The site posed a problem of charge: a largely helical surface where flexible lysines lay close to glutamates, with little hydrophobic area between them. A binder had to pair with charges of both signs while repaying the cost of stripping water from them. The target was an NTF2 fold immunity protein from Microbulbifer, possibly one domain of it, and the binder was an antibody Fv. Every structure and binding outcome described here was computed, and none was measured.

Target sequence: MTTTIALLLLVSAPSFASECNRELAKEVGIKAIKSKFPNEHKEHKPFAVAADKQFWFVVPAVVGKYSRGGGAPEAVIEKKSCRVVRVSLAK

Starting Fv: VH: EVQLVQSGAEVKKPGASVKVSCKASGYTFTDHDMYWVRQAPGQGLEWIGEIDPEDGDTNFNEKFKSRATLTVDTSTSTAYLELSSLRSEDTAVYYCARLLKEPYWGQGTLVTVSS VL: DIQMTQSPSSLSASVGDRVTITCKASQNVNNKLAWFQQKPGKAPKGLIYSASTLQSGVPSRFSGSGSGTDFTLTISSLQPEDFATYYCQQSDSTPYTFGQGTKVEIK

In silico complex, binder last:
């Protein structure tokens, strides 16, 4: 009984941990933006997700809403690893 | 239309706590930070703090940081301010607000602290 | 903390007057300044945000100007419903701070 329960936990954990979907990328990207550019995060909410074949791009949902002190924030997440590869202010 | 509807007036004794609610409607609750501001009788406006409903992250005016707690319930689109160790100086109208771009304010909640 | 200082603290004016209220920040707040109107027993009402952007539904007689540390709210022709207390507020850095208020009274 105990061995079967342990095997079920192992099966469920790897499945969730490995998937880098749009929702996870948005969450990871927003956290990265908020950590590096807290003011730009606050000023450019809400965020949306764009994609190409290799990356997720977390960007402001509404274009053209800038404040003084910086451009719009962007986070780039690699689909393969779900790693944040860049957090920057776009012009 | 954006609305922020607050809980009713409270009367408290010194040393007690109060919890004020603020129910939001007319917008996506998690898209905007919620701010708390108070106004003592005959006085100006004082910022207490803010909460990001998306992750529960908070920032406080240092004056209140040890006594104030901000929370949200995203399932009901409701923000809460709890202020502990009340003193007579805490007698004020407490507002929730959405600030920065087009601001919206709740109607205010009078909290009276008296012995 | 950024201190916001309004001038004057109060003024008396007649209907039809041009009213000017100033707000000074103790350090640069860029354009992150809002103006609010408050009548007794009521919540504040937004007038201006981002220093000069008129909020929806606010009459065009209200205007805001300035950037950095010096800001002005102007009411071009004062109306009976404009007798209130006015506050500026900076949102450039926490804690967000308000001016002490300017009470506009009937002369």

Numbering is sequential along each chain. Binder residues carry a VH or VL prefix, and unprefixed residues belong to the target.

In the starting model, VH D33 formed a salt bridge with K45, VH E50 with K42, VH D52 with K34 and K45, and VH D55 and VH D57 with K34. VH D31 rested against P46 and VH L100 against K42. VL K32 paired with E43, and VL Y96 hydrogen-bonded to K42. Each candidate was built on and compared with the reference, the best design up to that point, which was initially the starting Fv.

The first candidate carried VH D52→Y, and its predicted effect was to lower affinity. The aspartate, in CDR-H2, had bridged K34 and K45, whereas the tyrosine variant could not be placed on the target with confidence. A bulky, neutral ring was probably a poor substitute for a compact charge between lysines.

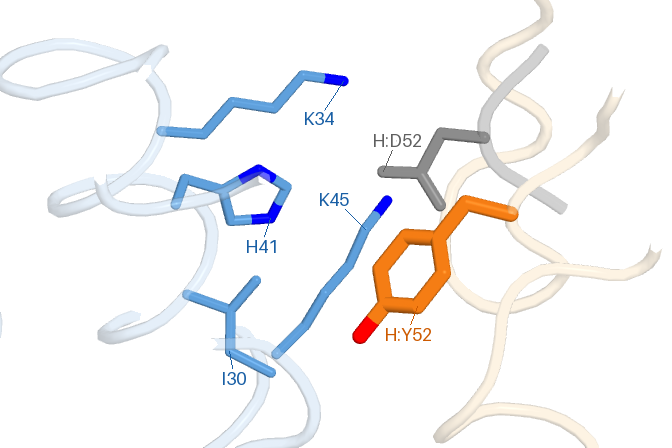
VH D52→Y is shown with I30, K34, H41 and K45, with the old side chain in gray, the new one in orange and target residues in blue. The close-ups each come from a single predicted structure, whose polar contacts are dashed; only those that persist from model to model count as bonds in the text.

Pairing VH D33→N with VH D52→Y was a predicted loss for binding. Together the mutations removed the charges that had held K45 from CDR-H1 and CDR-H2, and no reliable pose emerged. Because the tyrosine had already fared poorly alone, the asparagine's share was unclear.

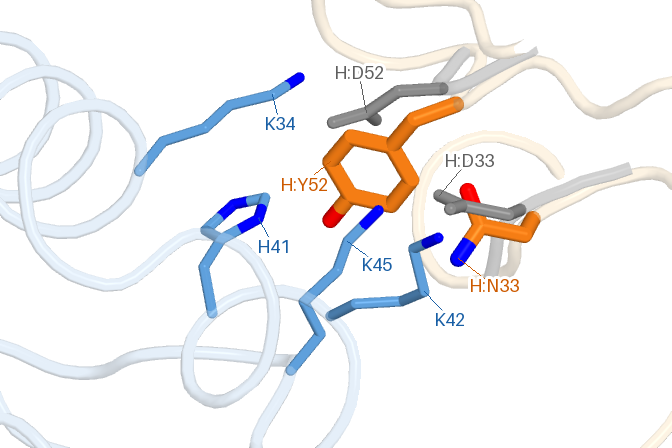
VH D33→N and VH D52→Y are laid onto the reference pose, near K34, H41, K42 and K45.

Introducing VH N59→W and VL D92→L left the expected affinity about the same. The original residues had only grazed K42 and N39, respectively. The Fv now adopted a different pose, in which the tryptophan lay against K34 and P38 and hydrogen-bonded to the S35 backbone, while the leucine met L89. These contacts belonged to another arrangement with no clear advantage, and the reference was retained.

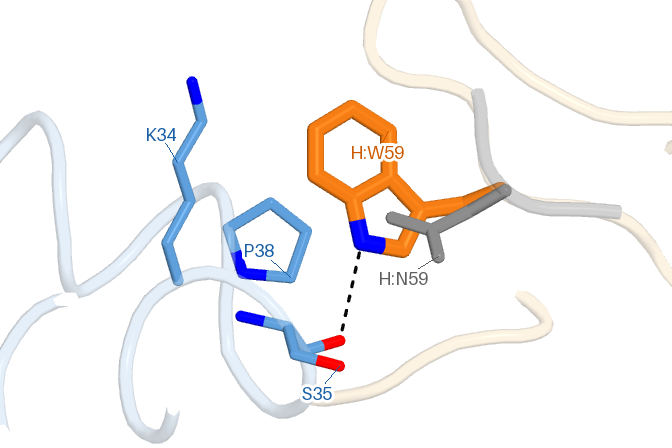
VH N59→W is shown with K34, S35 and P38, with the old binder laid onto the new pose.

With VH D33→K and VL N31→D, the binder likely ranked below the reference in affinity. No dependable pose was obtained. VL N31 had made no persistent target contact, whereas VH D33 had paired with K45. Repulsion between the new lysine and K45 was therefore a plausible cause, although the mutations were not separated.

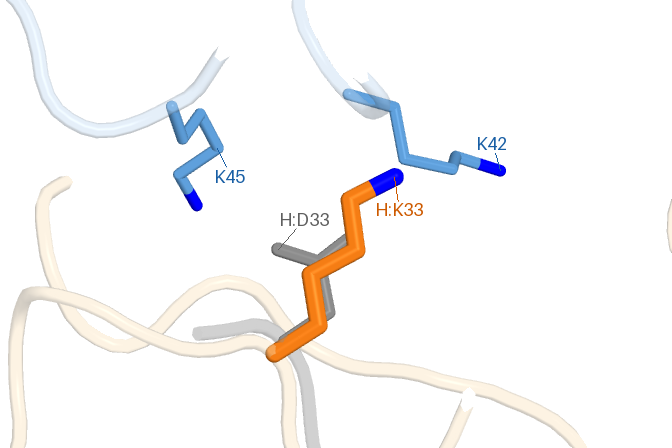
VH D33→K is laid onto the reference pose, beside K42 and K45.

The combined effect of VH D57→N and VH L100→S was a drop in predicted affinity. The first mutation neutralized a salt-bridge partner of K34, and the second shortened the CDR-H3 side chain that had leaned on K42. The model did not settle on a pose, and either change could have been responsible.

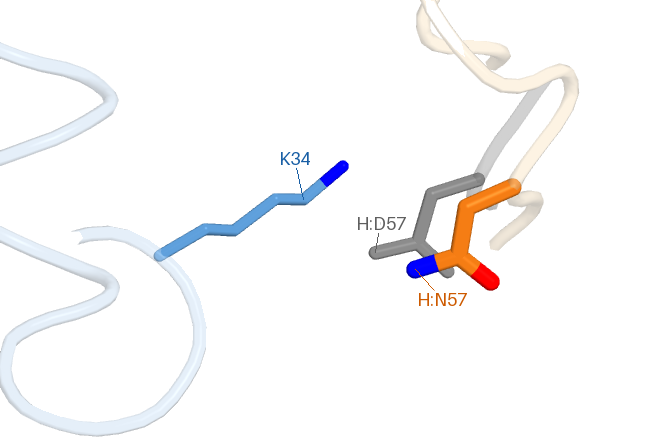
VH D57→N is shown with K34.

VH D33→Y was a large predicted gain for binding. In place of the aspartate's salt bridge to K45, the tyrosine hydrogen-bonded to H41 and packed against H41, K42 and K45. K45 also acquired a salt bridge from VH E54 and a hydrogen bond from the VH T30 backbone. The ring apparently covered the nonpolar stems of the lysines while neighboring groups satisfied the charged tip of K45. This candidate became the reference.

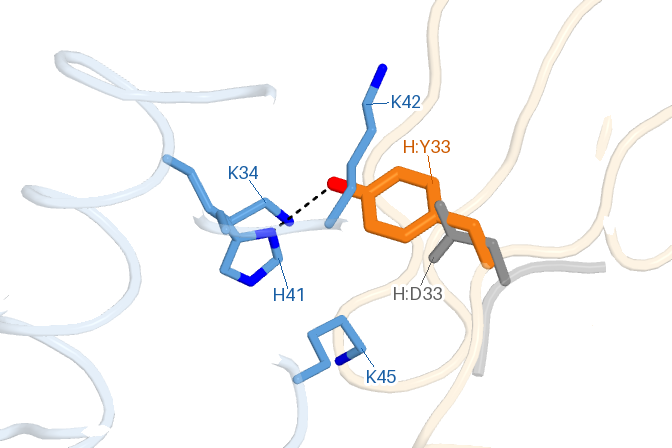
VH D33→Y is shown with K34, H41, K42 and K45.

Introducing VH L100→D kept the modelled affinity near that of the reference. The leucine had packed against K42, but the aspartate lay against Y66 in a shifted pose. VH H32 also reached Y66, the VH L99 backbone hydrogen-bonded to R68, and VH K101 bonded to the G64 backbone, while VL K32 lost its salt bridge with E43. Gains and losses seemed to cancel, and the mutation was not kept.

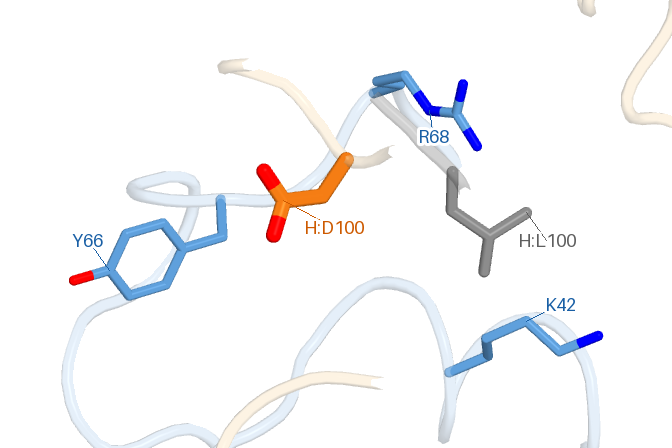
VH L100→D is shown with K42, Y66 and R68.

With VH D57→W, the binder was expected to bind more weakly than the reference. The aspartate had both packed against K34 and formed a salt bridge with it, and the tryptophan preserved only the packing. This suggested that charge mattered here, consistent with the earlier candidate containing VH D57→N.

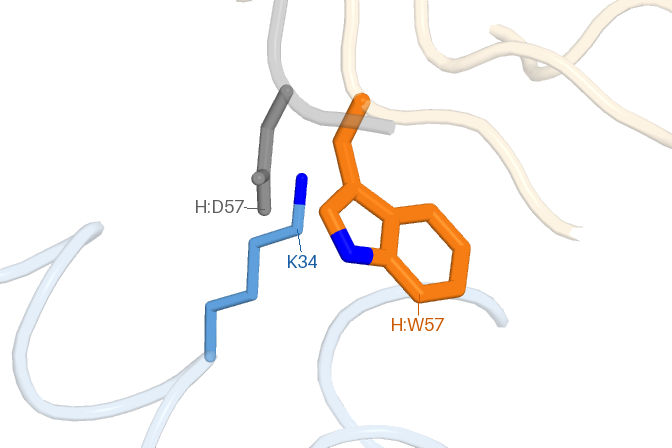
VH D57→W is shown with K34.

The effect of VH Y35→Q together with VH D52→F was a sharp fall in predicted affinity. VH Y35 had only brushed K42, whereas VH D52 had engaged K34 and K45, and the variant had no trustworthy pose. The result resembled that of VH D52→Y and pointed to the lost carboxylate, though the glutamine may have contributed.

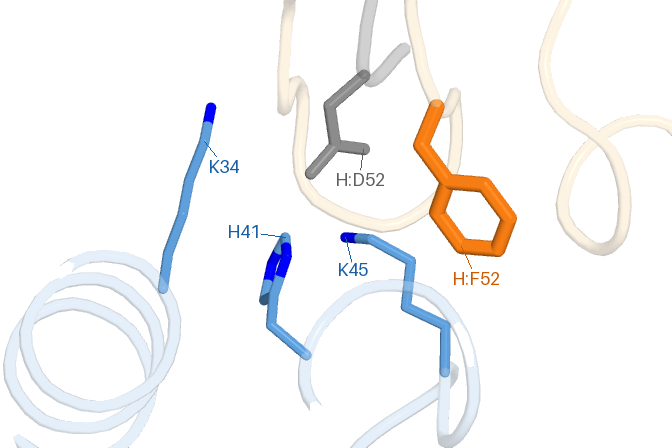
VH D52→F is shown with K34, H41 and K45.

The combination of VH Y33→K and VH Y35→F was a large computed loss for binding. The lysine replaced the ring that had contacted H41, K42 and K45 with a positive charge, and the binding mode became uncertain. The phenylalanine merely removed a hydroxyl from a marginal contact, so VH position 33 was the likelier source.

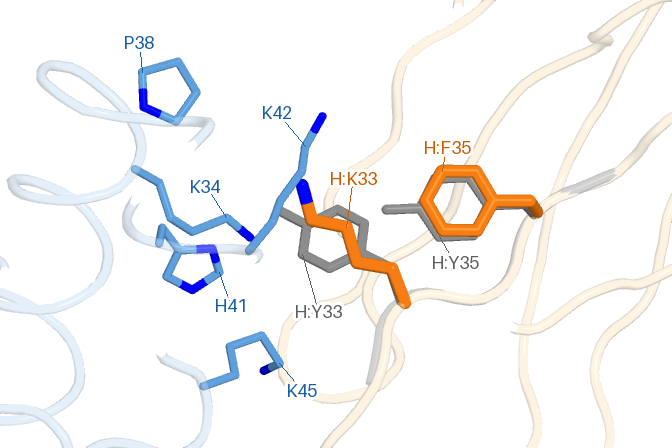
VH Y33→K and VH Y35→F are laid onto the reference pose, near K34, P38, H41, K42 and K45.

Introducing VH Y33→Q lowered the predicted affinity. Glutamine still packed against K42 but lost the hydrogen bond to H41 and the packing on H41 and K45. As a single mutation, it indicated that a neutral polar group was not enough, and that the breadth and reach of the tyrosine probably mattered.

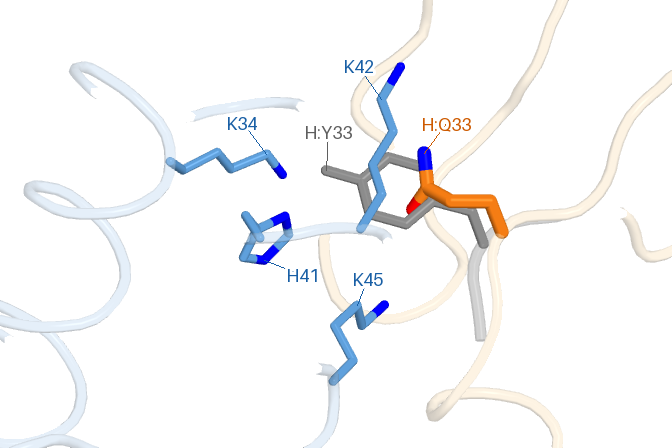
VH Y33→Q is shown with K34, H41, K42 and K45.

With VH Y35→N and VH K101→M, predicted binding stood alongside that of the reference. The asparagine gave up the tyrosine's faint contact with K42, and the methionine traded the lysine's slight contact with E43 for packing against Y66. Both positions appeared peripheral in this design, and neither mutation was carried forward.

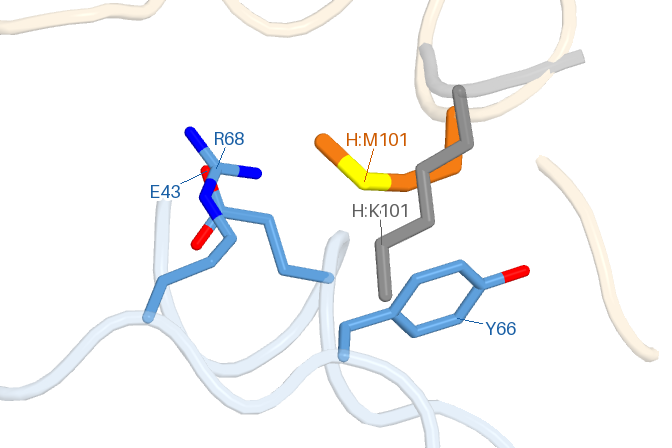
VH K101→M is shown with E43, Y66 and R68.

Together, VH Y33→L and VL K32→E greatly reduced the expected affinity. Leucine could not reproduce the tyrosine's hydrogen bond to H41, and the glutamate put a negative charge where the CDR-L1 lysine had paired with E43. With no reliable pose and distinct contacts disturbed at once, the loss could not be apportioned.

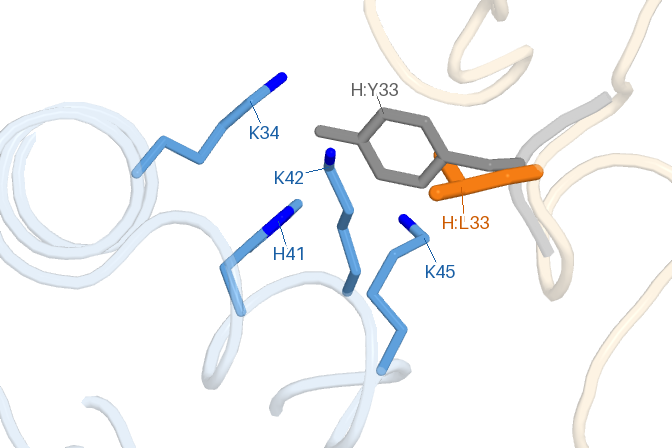
VH Y33→L is laid onto the reference pose, near K34, H41, K42 and K45.

VH Y33→K combined with VH E50→T was a large predicted loss for binding. The candidate lacked both the ring against H41, K42 and K45 and the salt bridge from VH E50 to K42, and its placement was unresolved. Every candidate with lysine at VH position 33 had fared poorly, so this one did not establish the separate value of VH E50.

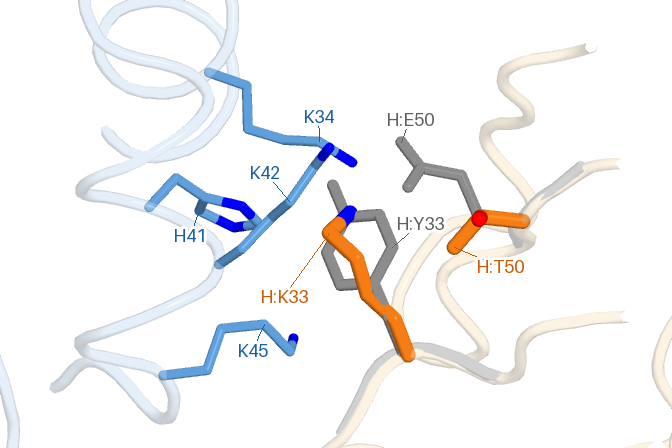
VH Y33→K and VH E50→T are laid onto the reference pose, near K34, H41, K42 and K45.

Introducing VH D52→S lowered the modelled affinity steeply. The salt bridges to K34 and K45 gave way to a glancing contact with K45, and the pose shifted. The VH T30 backbone lost its bond to K45 and VH D57 its packing on K34, which a new salt bridge from VL K32 to E40 did not offset. Since serine is small, bulk alone could not explain the losses at this position. The missing negative charge was the likely common cause.

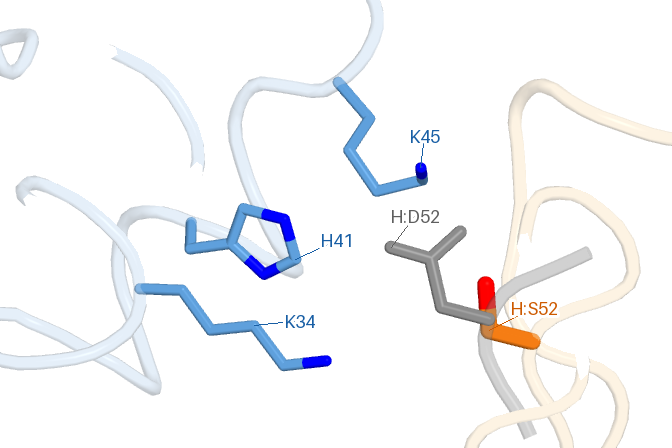
VH D52→S is shown with K34, H41 and K45.

With VH L100→I, the binder likely ranked above the reference in affinity. Leucine had packed against K42, and isoleucine kept that contact while adding E43. The two are isomers, so the benefit presumably came from shape, with the β-branched side chain fitting better against these adjacent helical residues. This candidate became the reference.

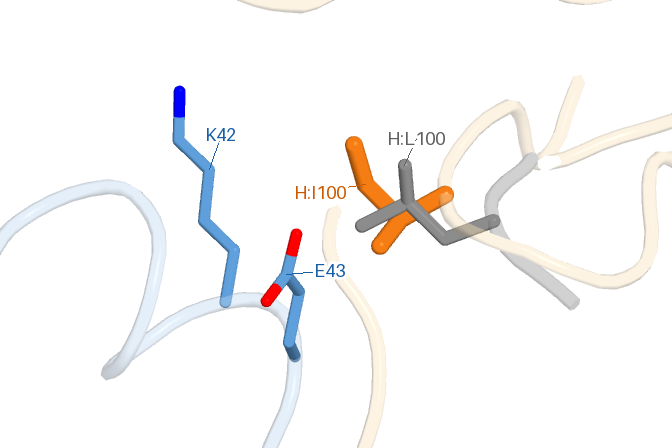
VH L100→I is shown with K42 and E43.

The predicted effect of VH D31→G was to weaken binding. The aspartate had packed against P46 in a target loop, whereas glycine only skimmed K45 and P46. Loss of that packing was the simplest explanation, although glycine may also have loosened CDR-H1.

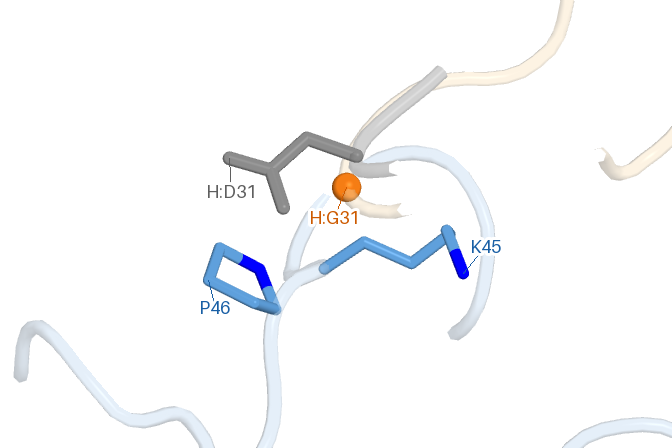
VH D31→G is shown with K45 and P46.

VH D55→Y together with VL K32→R was a predicted gain for binding. The tyrosine gave up a salt bridge to K34 and packed against I30, a rare hydrophobic residue in the site. The arginine kept the salt bridge to E43, added another to E40 and packed against N39, as its broad guanidinium group would allow. VH E54 also gained a salt bridge with K26. Neither mutation was tested alone, so the improvement belonged to the pair, and both were kept.

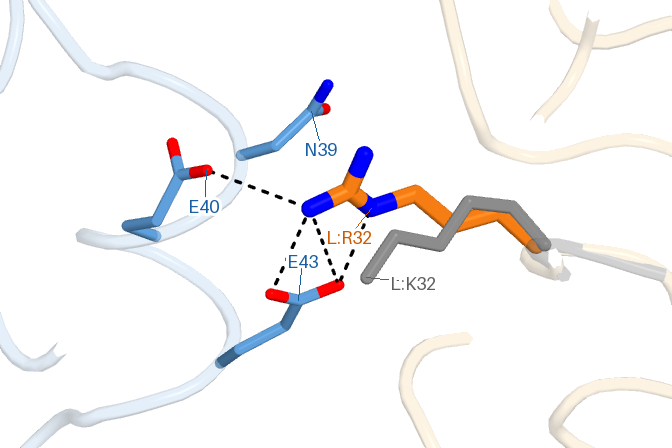
VL K32→R is shown with N39, E40 and E43.

That candidate was the best design overall. It carried VH D33→Y, VH D55→Y, VH L100→I and VL K32→R, had a confidently modelled interface, and was predicted to bind far better than the starting Fv.

Final Fv: VH: EVQLVQSGAEVKKPGASVKVSCKASGYTFTDHYMYWVRQAPGQGLEWIGEIDPEYGDTNFNEKFKSRATLTVDTSTSTAYLELSSLRSEDTAVYYCARLIKEPYWGQGTLVTVSS VL: DIQMTQSPSSLSASVGDRVTITCKASQNVNNRLAWFQQKPGKAPKGLIYSASTLQSGVPSRFSGSGSGTDFTLTISSLQPEDFATYYCQQSDSTPYTFGQGTKVEIK

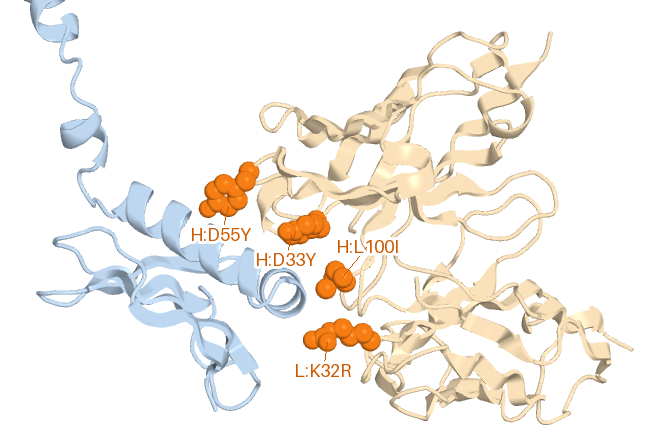
The final complex is shown with the target in pale blue, the binder in pale orange and the side chains that differ from the start as orange spheres.

The predictions favored a binder that paired with the tips of the target's lysines and packed against their stems. The clearest preferences were for tyrosine at VH 33, against H41, K42 and K45, and aspartate at VH 52, between K34 and K45. They also favored an acid at VH 57 for K34, a side chain at VH 31 to meet P46, and branched, nonpolar isoleucine at VH 100 against K42 and E43. Tyrosine at VH 55 over I30 and arginine at VL 32 facing E40 and E43 were supported as a pair. VH E50 and VL Y96 held K42, and VH E54 held K26 and K45, though none was tested alone.

The changes to avoid, on these predictions, were removing the charge at VH 52 or VH 57, reducing VH 31 to glycine, and giving up the ring at VH 33. Candidates that put like charges together, with lysine at VH 33 or glutamate at VL 32, were also disfavored, though always alongside another mutation. New contacts with Y66 or L89, outside the main site, brought no clear predicted benefit.